# Designing a minibinder for a DjlA domain protein

The target is the co-chaperone DjlA N-terminal domain-containing protein from Maribacter.

Target sequence: MNFEISEKLAIVKVIDALIHADGIVHNGEIHAFGKLMKILDFDANFLIQARFLETEQSISMVRNFSQEKKDMLENLMAEMAKADGFVHQKEIDMMENVLSAIKLQMHSSV

Starting binder: SEALKRIEELVRKLDEAERTGSSPEVIRDIIRQFAEILDEAMDEDDDEAFYMALWIILDPPGFLEAWRKQQ

Folding the sequences together gives this model.
């Protein structure tokens, strides 16, 4: 599964917005994000550049992903939720907004 | 390790820049230097330096708070 540069930036922006949703960045989220960087083979410049993007622009990009790519993103978001034990409503709300925008279902499995 | 020594030096610079209210350009330059360390650590499979630099880039205030408590 191959991602274009713009797709990698959109993924990084969406995940960055998710981990900052409640203003607290947890160690589990940092570890999951580091695994993402290694799997997608992107460098730190992608992380820095993604922070200058708008979240809605990145959600629009993710909305157009193939189902295979959307499934990968959903699995990553689930791993992040498991790692820090999402009990914060702001993080749950942000995750539901992202999944709804990309037409993924996450209702009863969280 | 050499990467961890570089990280320690840059953390002290970041802490000083934040405490003295340095310009956004100074802060961004320090963060870019952490990005260089992160990329080198990834290439060398130095997980300790990699995840430390990543934490700093993702959440500079949270890292500094934790680091200050250990000084």
């Amino acid at each position: 599964m191959n991602f274009e540069i713009s797709e990698k930036l959109a993924i990084v922006k969406v995940i960055d917005a998710l981990i900052h949703a409640d203003g607290i960045v947890h160690n589990g989220e940092i570890h999951a994000f580091g695994k993402l960087m290694k799997i997608l083979d992107f460098d730190a410049n992608f992380l820095i550049q993604a922070r200058f993007l708008e979240t809605e622009q990145s959600i629009s990009m993710v909305r157009n992903f193939s189902q295979e790519k959307k499934d990968m993103l959903e699995n990553l978001m689930a791993e992040m939720a498991k790692a820090d034990g999402f009990v914060h409503q702001k993080e749950i709300d942000m995750m539901e907004n992202v999944l709804s925008a990309i037409k993924l279902q996450m209702h009863s499995s969280v | 390790s050499e990467a961890l020594k570089r990280i320690e030096e840059l953390v002290r610079k970041l802490d000083e820049a934040e405490r003295t209210g340095s310009s956004p350009e100074v802060i961004r330059d320090i963060i870019r230097q952490f990005a260089e360390i992160l990329d080198e650590a990834m290439d060398e499979d130095d997980d300790e330096a990699f995840y430390m630099a990543l934490w700093i880039i993702l959440d500079p205030p949270g890292f500094l708070e934790a680091w200050r408590k250990q000084q």

Every structure and binding outcome here comes from prediction, not measurement.

## Where helices 2 and 3 meet the target

Problem: What happens when the binder takes A35K in helix 2 and D47H in helix 3?

Solution: The mutant ranks worse than the starting design, which remains the baseline, our running best. Binder Ala35 only grazes target Ala44 and Ile48, while binder Asp47 forms a salt bridge with target Lys38. Losing that charge pair may hurt, but the mutant cannot be placed reliably enough to tell.

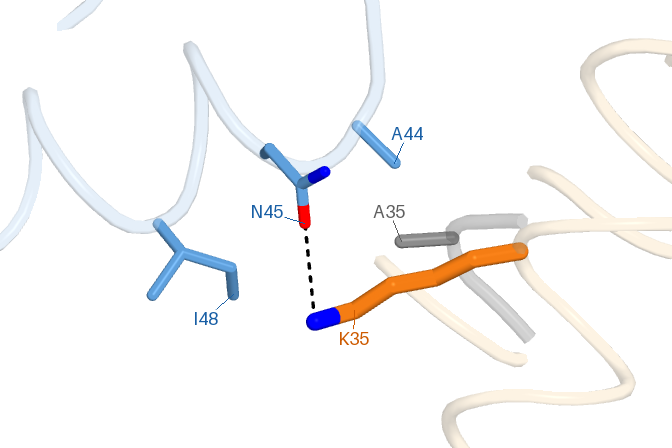
A35K near target Ala44, Asn45 and Ile48, with the old side chain in gray, the new one in orange and target residues in blue. These views use one predicted model apiece and draw its polar contacts as dashes; the text goes by what most predictions agree on, which may be fewer bonds.

Problem: How do F50M and L58W, both in helix 3, fare?

Solution: They are predicted to impair binding severely. Binder Phe50 rests against target Gly34, Met37 and Lys38. Binder Leu58 nestles among target Ile30, Phe33 and Leu47, and its backbone hydrogen-bonds to target His20 and Arg51. Tryptophan may be too bulky here, though no dependable binding arrangement emerges.

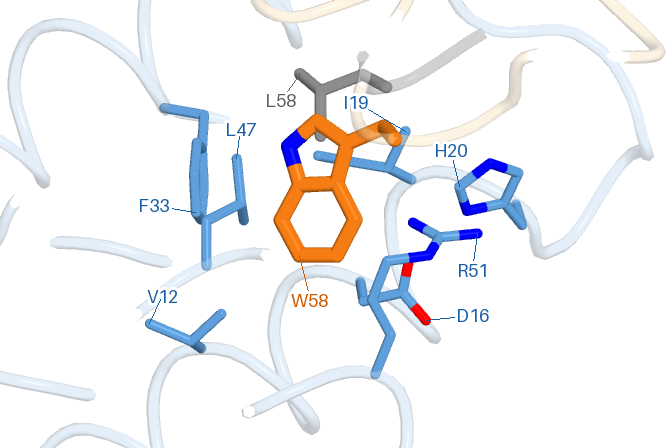
L58W among target Ile19, His20, Phe33, Leu47 and Arg51.

Problem: What about A35G and M42R in helix 2?

Solution: This pair is predicted to improve binding and becomes the baseline. Binder Gly35 still skims target Ala44. Where binder Met42 simply leans on target Lys38, the arginine forms a salt bridge with target Asp41 and hydrogen-bonds to the target backbone at Met37 and Phe42. A long, positive hydrogen-bond donor plausibly suits these oxygens, although neither mutation is tested alone.

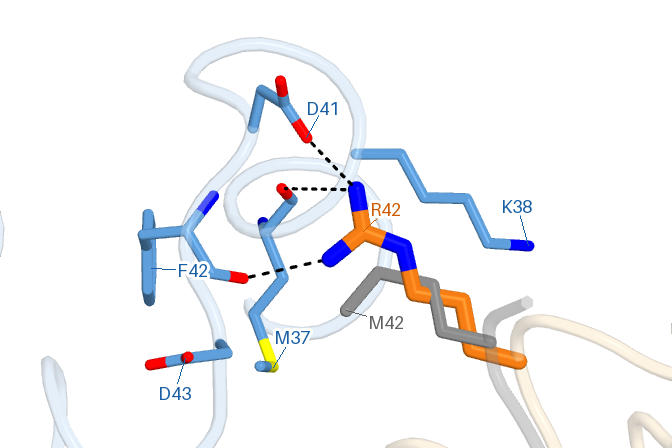
M42R beside target Met37, Lys38, Asp41 and Phe42.

Problem: What follows from L58F in helix 3 and D59F in the adjoining loop?

Solution: The mutant ranks far worse. Binder Phe58 keeps the leucine's contacts and adds target Val12, Ile15 and Asp16. Binder Phe59 touches target Val25, as the aspartate does, plus His20 and Gly23. Elsewhere, binder Arg42 loses its hydrogen bond to target Met37. The contacts do not explain so large a drop, but they show that touching more residues is no guarantee of a better rank.

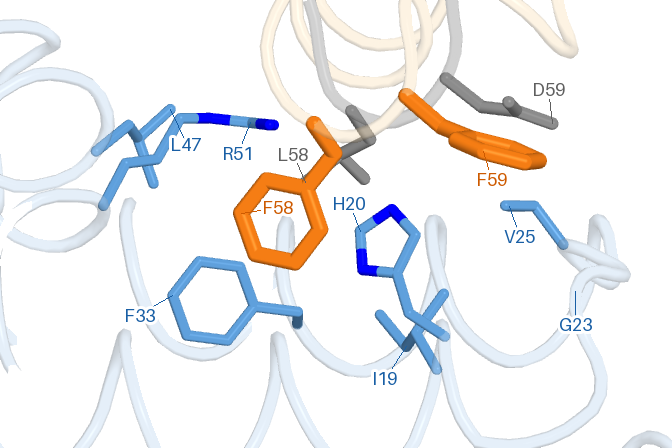
L58F and D59F with target Ile19, His20, Gly23, Val25 and Phe33.

Problem: How does helix 2 respond to L38W and R42Y?

Solution: The change is computed to be unfavorable. Binder Trp38 adds target Ala44 to the leucine's contact with target Met37. Binder Tyr42 lies against target Met37 and Lys38 and hydrogen-bonds to Asp41, but lacks arginine's salt bridge and backbone bonds. That trade may be costly, as may the lost bond between binder Ile57 and target Arg51.

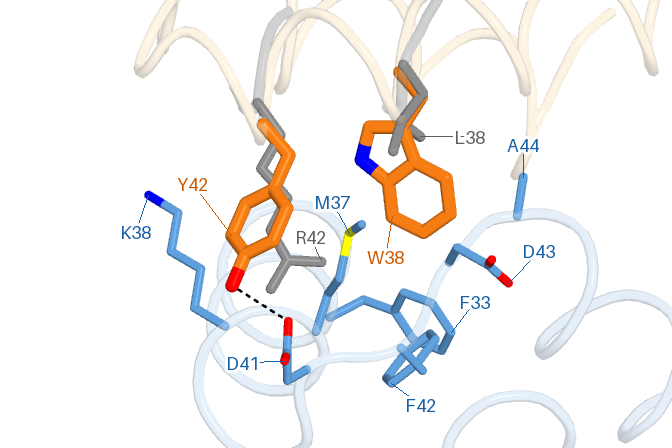
R42Y and L38W near target Met37, Lys38, Asp41 and Ala44.

Problem: And L38Y in helix 2 with D59T in the loop?

Solution: These are expected to reduce affinity sharply. In the baseline, binder Leu38 meets target Met37 and binder Asp59 meets target Val25. The mutant's placement is too uncertain to reveal which change matters.

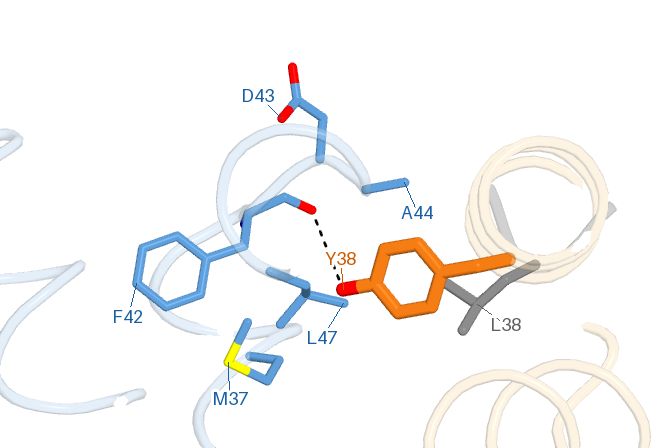
L38Y near target Met37, Ala44 and Leu47.

## Along helix 3 and its neighbors

Problem: What is the effect of A3F in helix 1 and I57V in helix 3?

Solution: The pair is predicted to be beneficial, and both join the baseline. Binder position 3 has no lasting target contact before or after. The smaller Val57 keeps the binder's backbone bond to target Arg51 but gives up target Leu47, as does binder Leu58. Binder Arg42 now also rests on target Lys38. These shifts offer no clear explanation for the gain.

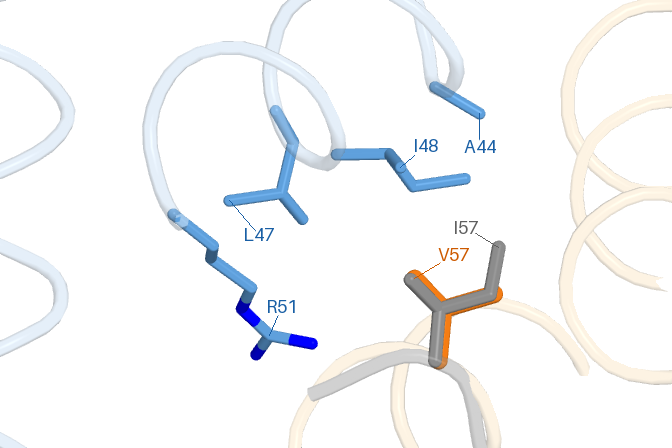
I57V beside target Leu47, Ile48 and Arg51.

Problem: Where do R42W in helix 2 and D47K in helix 3 leave the design?

Solution: It ranks worse. Binder Trp42 still touches target Lys38 but makes none of arginine's backbone bonds. Reversing the charge at binder position 47 removes the salt bridge to that same lysine. The binder shifts, with its Leu38 leaving target Met37 and its Phe50 leaving target Lys38, suggesting that the polar links help position it.

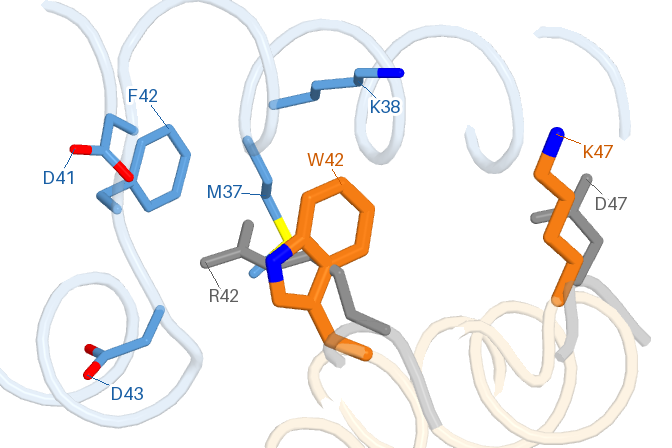
R42W and D47K around target Met37, Lys38 and Asp41.

Problem: What do M52R and W55Y do in helix 3?

Solution: They are predicted to be neutral, so the baseline stands. Neither residue at binder position 52 engages the target consistently, and binder Tyr55 covers target Ile30 as tryptophan does. Either aromatic ring seems adequate there.

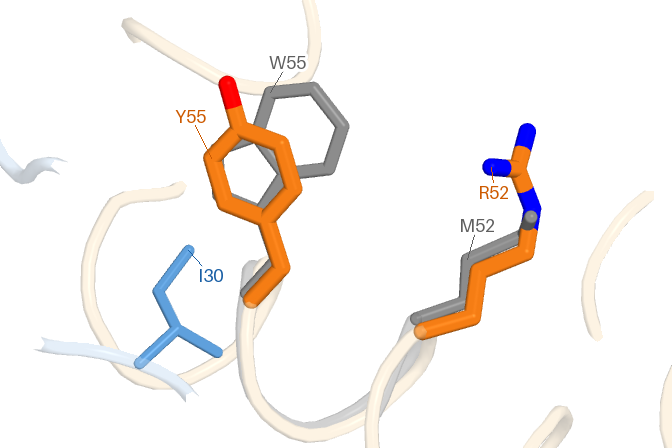
W55Y and M52R with target Ile30.

Problem: How do F50N and L58M in the same helix compare with the baseline?

Solution: They are predicted to impair binding. Binder Met58 preserves leucine's backbone bonds and its contacts with target Ile19, Ile30 and Phe33. The small, polar Asn50, however, loses the binder ring's hold on target Gly34 and Lys38, and binder Arg42 loses its bond to target Met37. Position 50 is the likelier cause, though the pairing leaves this open.

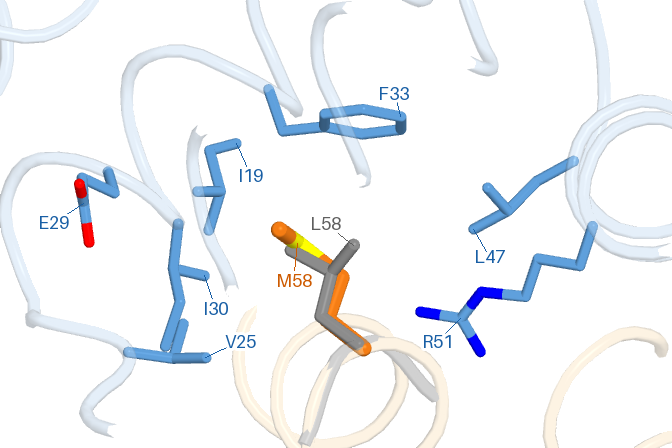
L58M among target Ile19, Ile30, Phe33 and Arg51.

Problem: What if R42F in helix 2 accompanies L58A in helix 3?

Solution: The combination is computed to be highly unfavorable, and no trustworthy complex emerges. Phenylalanine cannot supply arginine's hydrogen bonds to the target backbone, and alanine is probably too short to span target Ile19, Ile30 and Phe33.

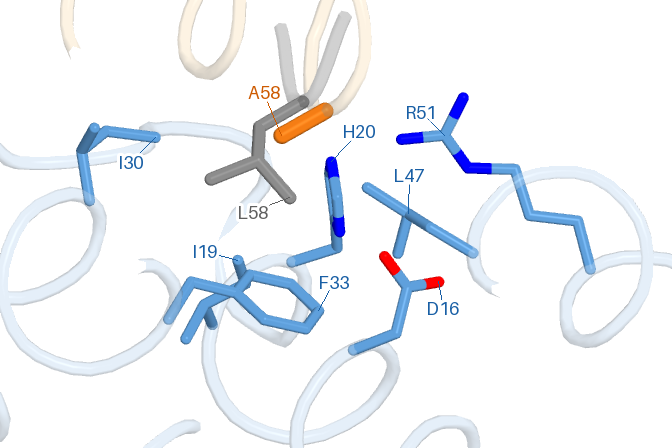
L58A facing target Ile19, Ile30 and Phe33.

Problem: What comes of R32I in helix 2 with L58Q in helix 3?

Solution: This mutant ranks far worse. Binder Ile32 settles against target Ile48, which the arginine only brushes. Binder Gln58 retains the backbone bonds and touches target Phe33 and Leu47, but loses Ile19 and Ile30. A polar amide likely sits poorly in this greasy pocket.

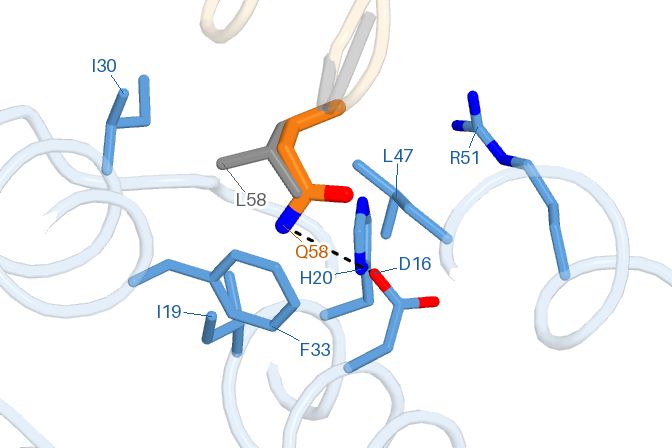
L58Q with target Ile19, Ile30, Phe33 and Leu47.

Problem: How about L38M in helix 2 and L58N in helix 3?

Solution: The pair is predicted to be strongly deleterious. Binder Met38 keeps target Met37 and adds Ala44. Binder Asn58 hydrogen-bonds to target His20 and Arg51 but no longer reaches Ile19 or Phe33. Binder Leu54 and Trp55 lose contacts too. Hydrogen bonding apparently does not make up for the missing hydrophobic fit.

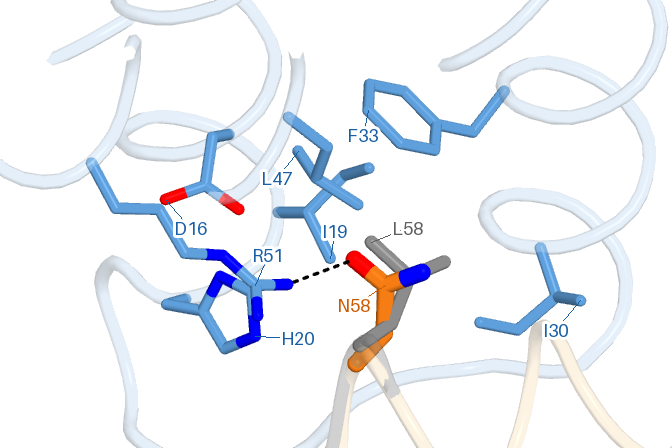
L58N near target His20, Ile30, Phe33 and Arg51.

## The rim, the pocket and the loop

Problem: What do R28L in helix 2 and E65R in helix 4 bring?

Solution: They are expected to enhance affinity, and both enter the baseline. Neither original residue contacts the target steadily. Binder Leu28 now brushes the hydrophobic target residues Ile48 and Phe52, binder Arg65 just reaches target Gly23, and binder Phe50 picks up target Met37. These additions may help, but the new side chains touch too lightly to establish a cause.

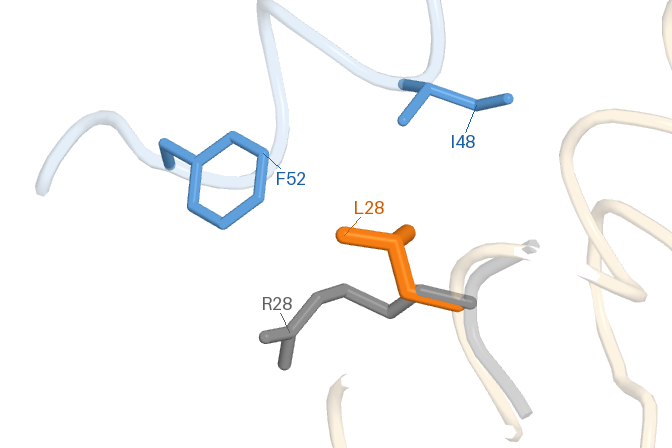
R28L beside target Ile48 and Phe52.

Problem: What is the result of D39Q in helix 2 and L58G in helix 3?

Solution: The mutant ranks far worse and cannot be positioned with confidence. Binder Asp39 sits near the like-charged target Asp43, yet also hydrogen-bonds to the backbone of target Ala44. Any relief from removing its charge may be overwhelmed by glycine, which deletes the pocket-filling side chain and can loosen a helix.

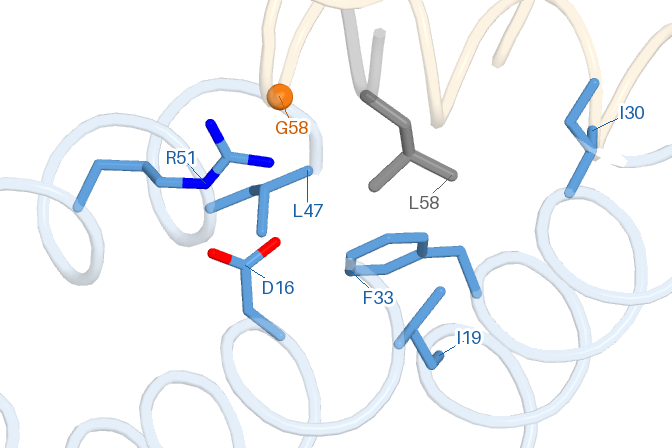
L58G facing target Ile19, Ile30, Phe33 and Leu47.

Problem: How do D59N in the loop and R65Y in helix 4 perform?

Solution: They are predicted to impair binding greatly. Binder Asn59 stays against target Val25 and adds a hydrogen bond to its backbone, while binder Tyr65 makes no lasting contact. Elsewhere, the binder loses Arg42's salt bridge to target Asp41, Phe50's contact with target Met37 and Leu58's with target Ile19. Those losses may outweigh the new bond.

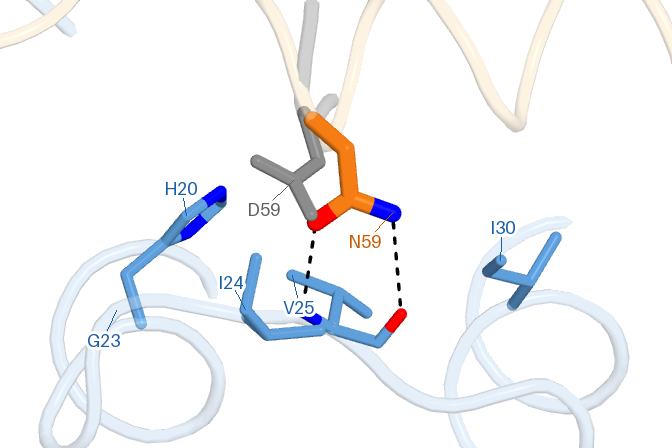
D59N near target His20, Gly23 and Val25.

## What this target wants from a binder

The best design carries A3F, R28L, A35G, M42R, I57V and E65R. It ranks far better than the start, and its interface is predicted with confidence.

Final binder: SEFLKRIEELVRKLDEAERTGSSPEVILDIIRQFGEILDEARDEDDDEAFYMALWIVLDPPGFLRAWRKQQ

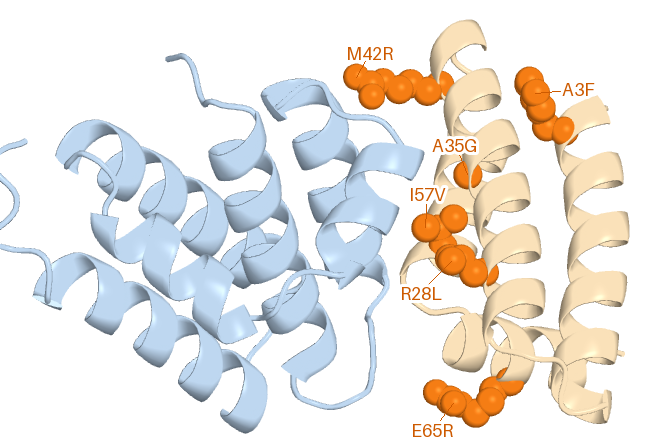
The final complex, with the target in pale blue, the binder in pale orange and side chains that differ from the start as orange spheres.

Because mutations come in pairs, preferences at single positions are inferences. The predictions favor leucine at binder position 58, in the pocket lined by target Ile19, Ile30, Phe33 and Leu47, with backbone bonds to target His20 and Arg51. Mutants with aromatic, polar or tiny replacements all rank far worse, and the one with methionine falls less.

They also favor arginine at binder position 42, facing target Asp41 and nearby backbone oxygens. Between these anchors, binder Leu38, Phe50, Tyr51 and Leu54 provide hydrophobic cover for the target helix around Ile30 to Met37. Binder position 55 accepts tryptophan or tyrosine, and valine suffices at 57.

The predictions argue against aromatics at binder positions 38 and 42, and against giving up Phe50 or Asp47. They favor keeping binder Asp59 as well: every mutant that replaces it ranks far worse, although its modest contact with target Val25 does not show why.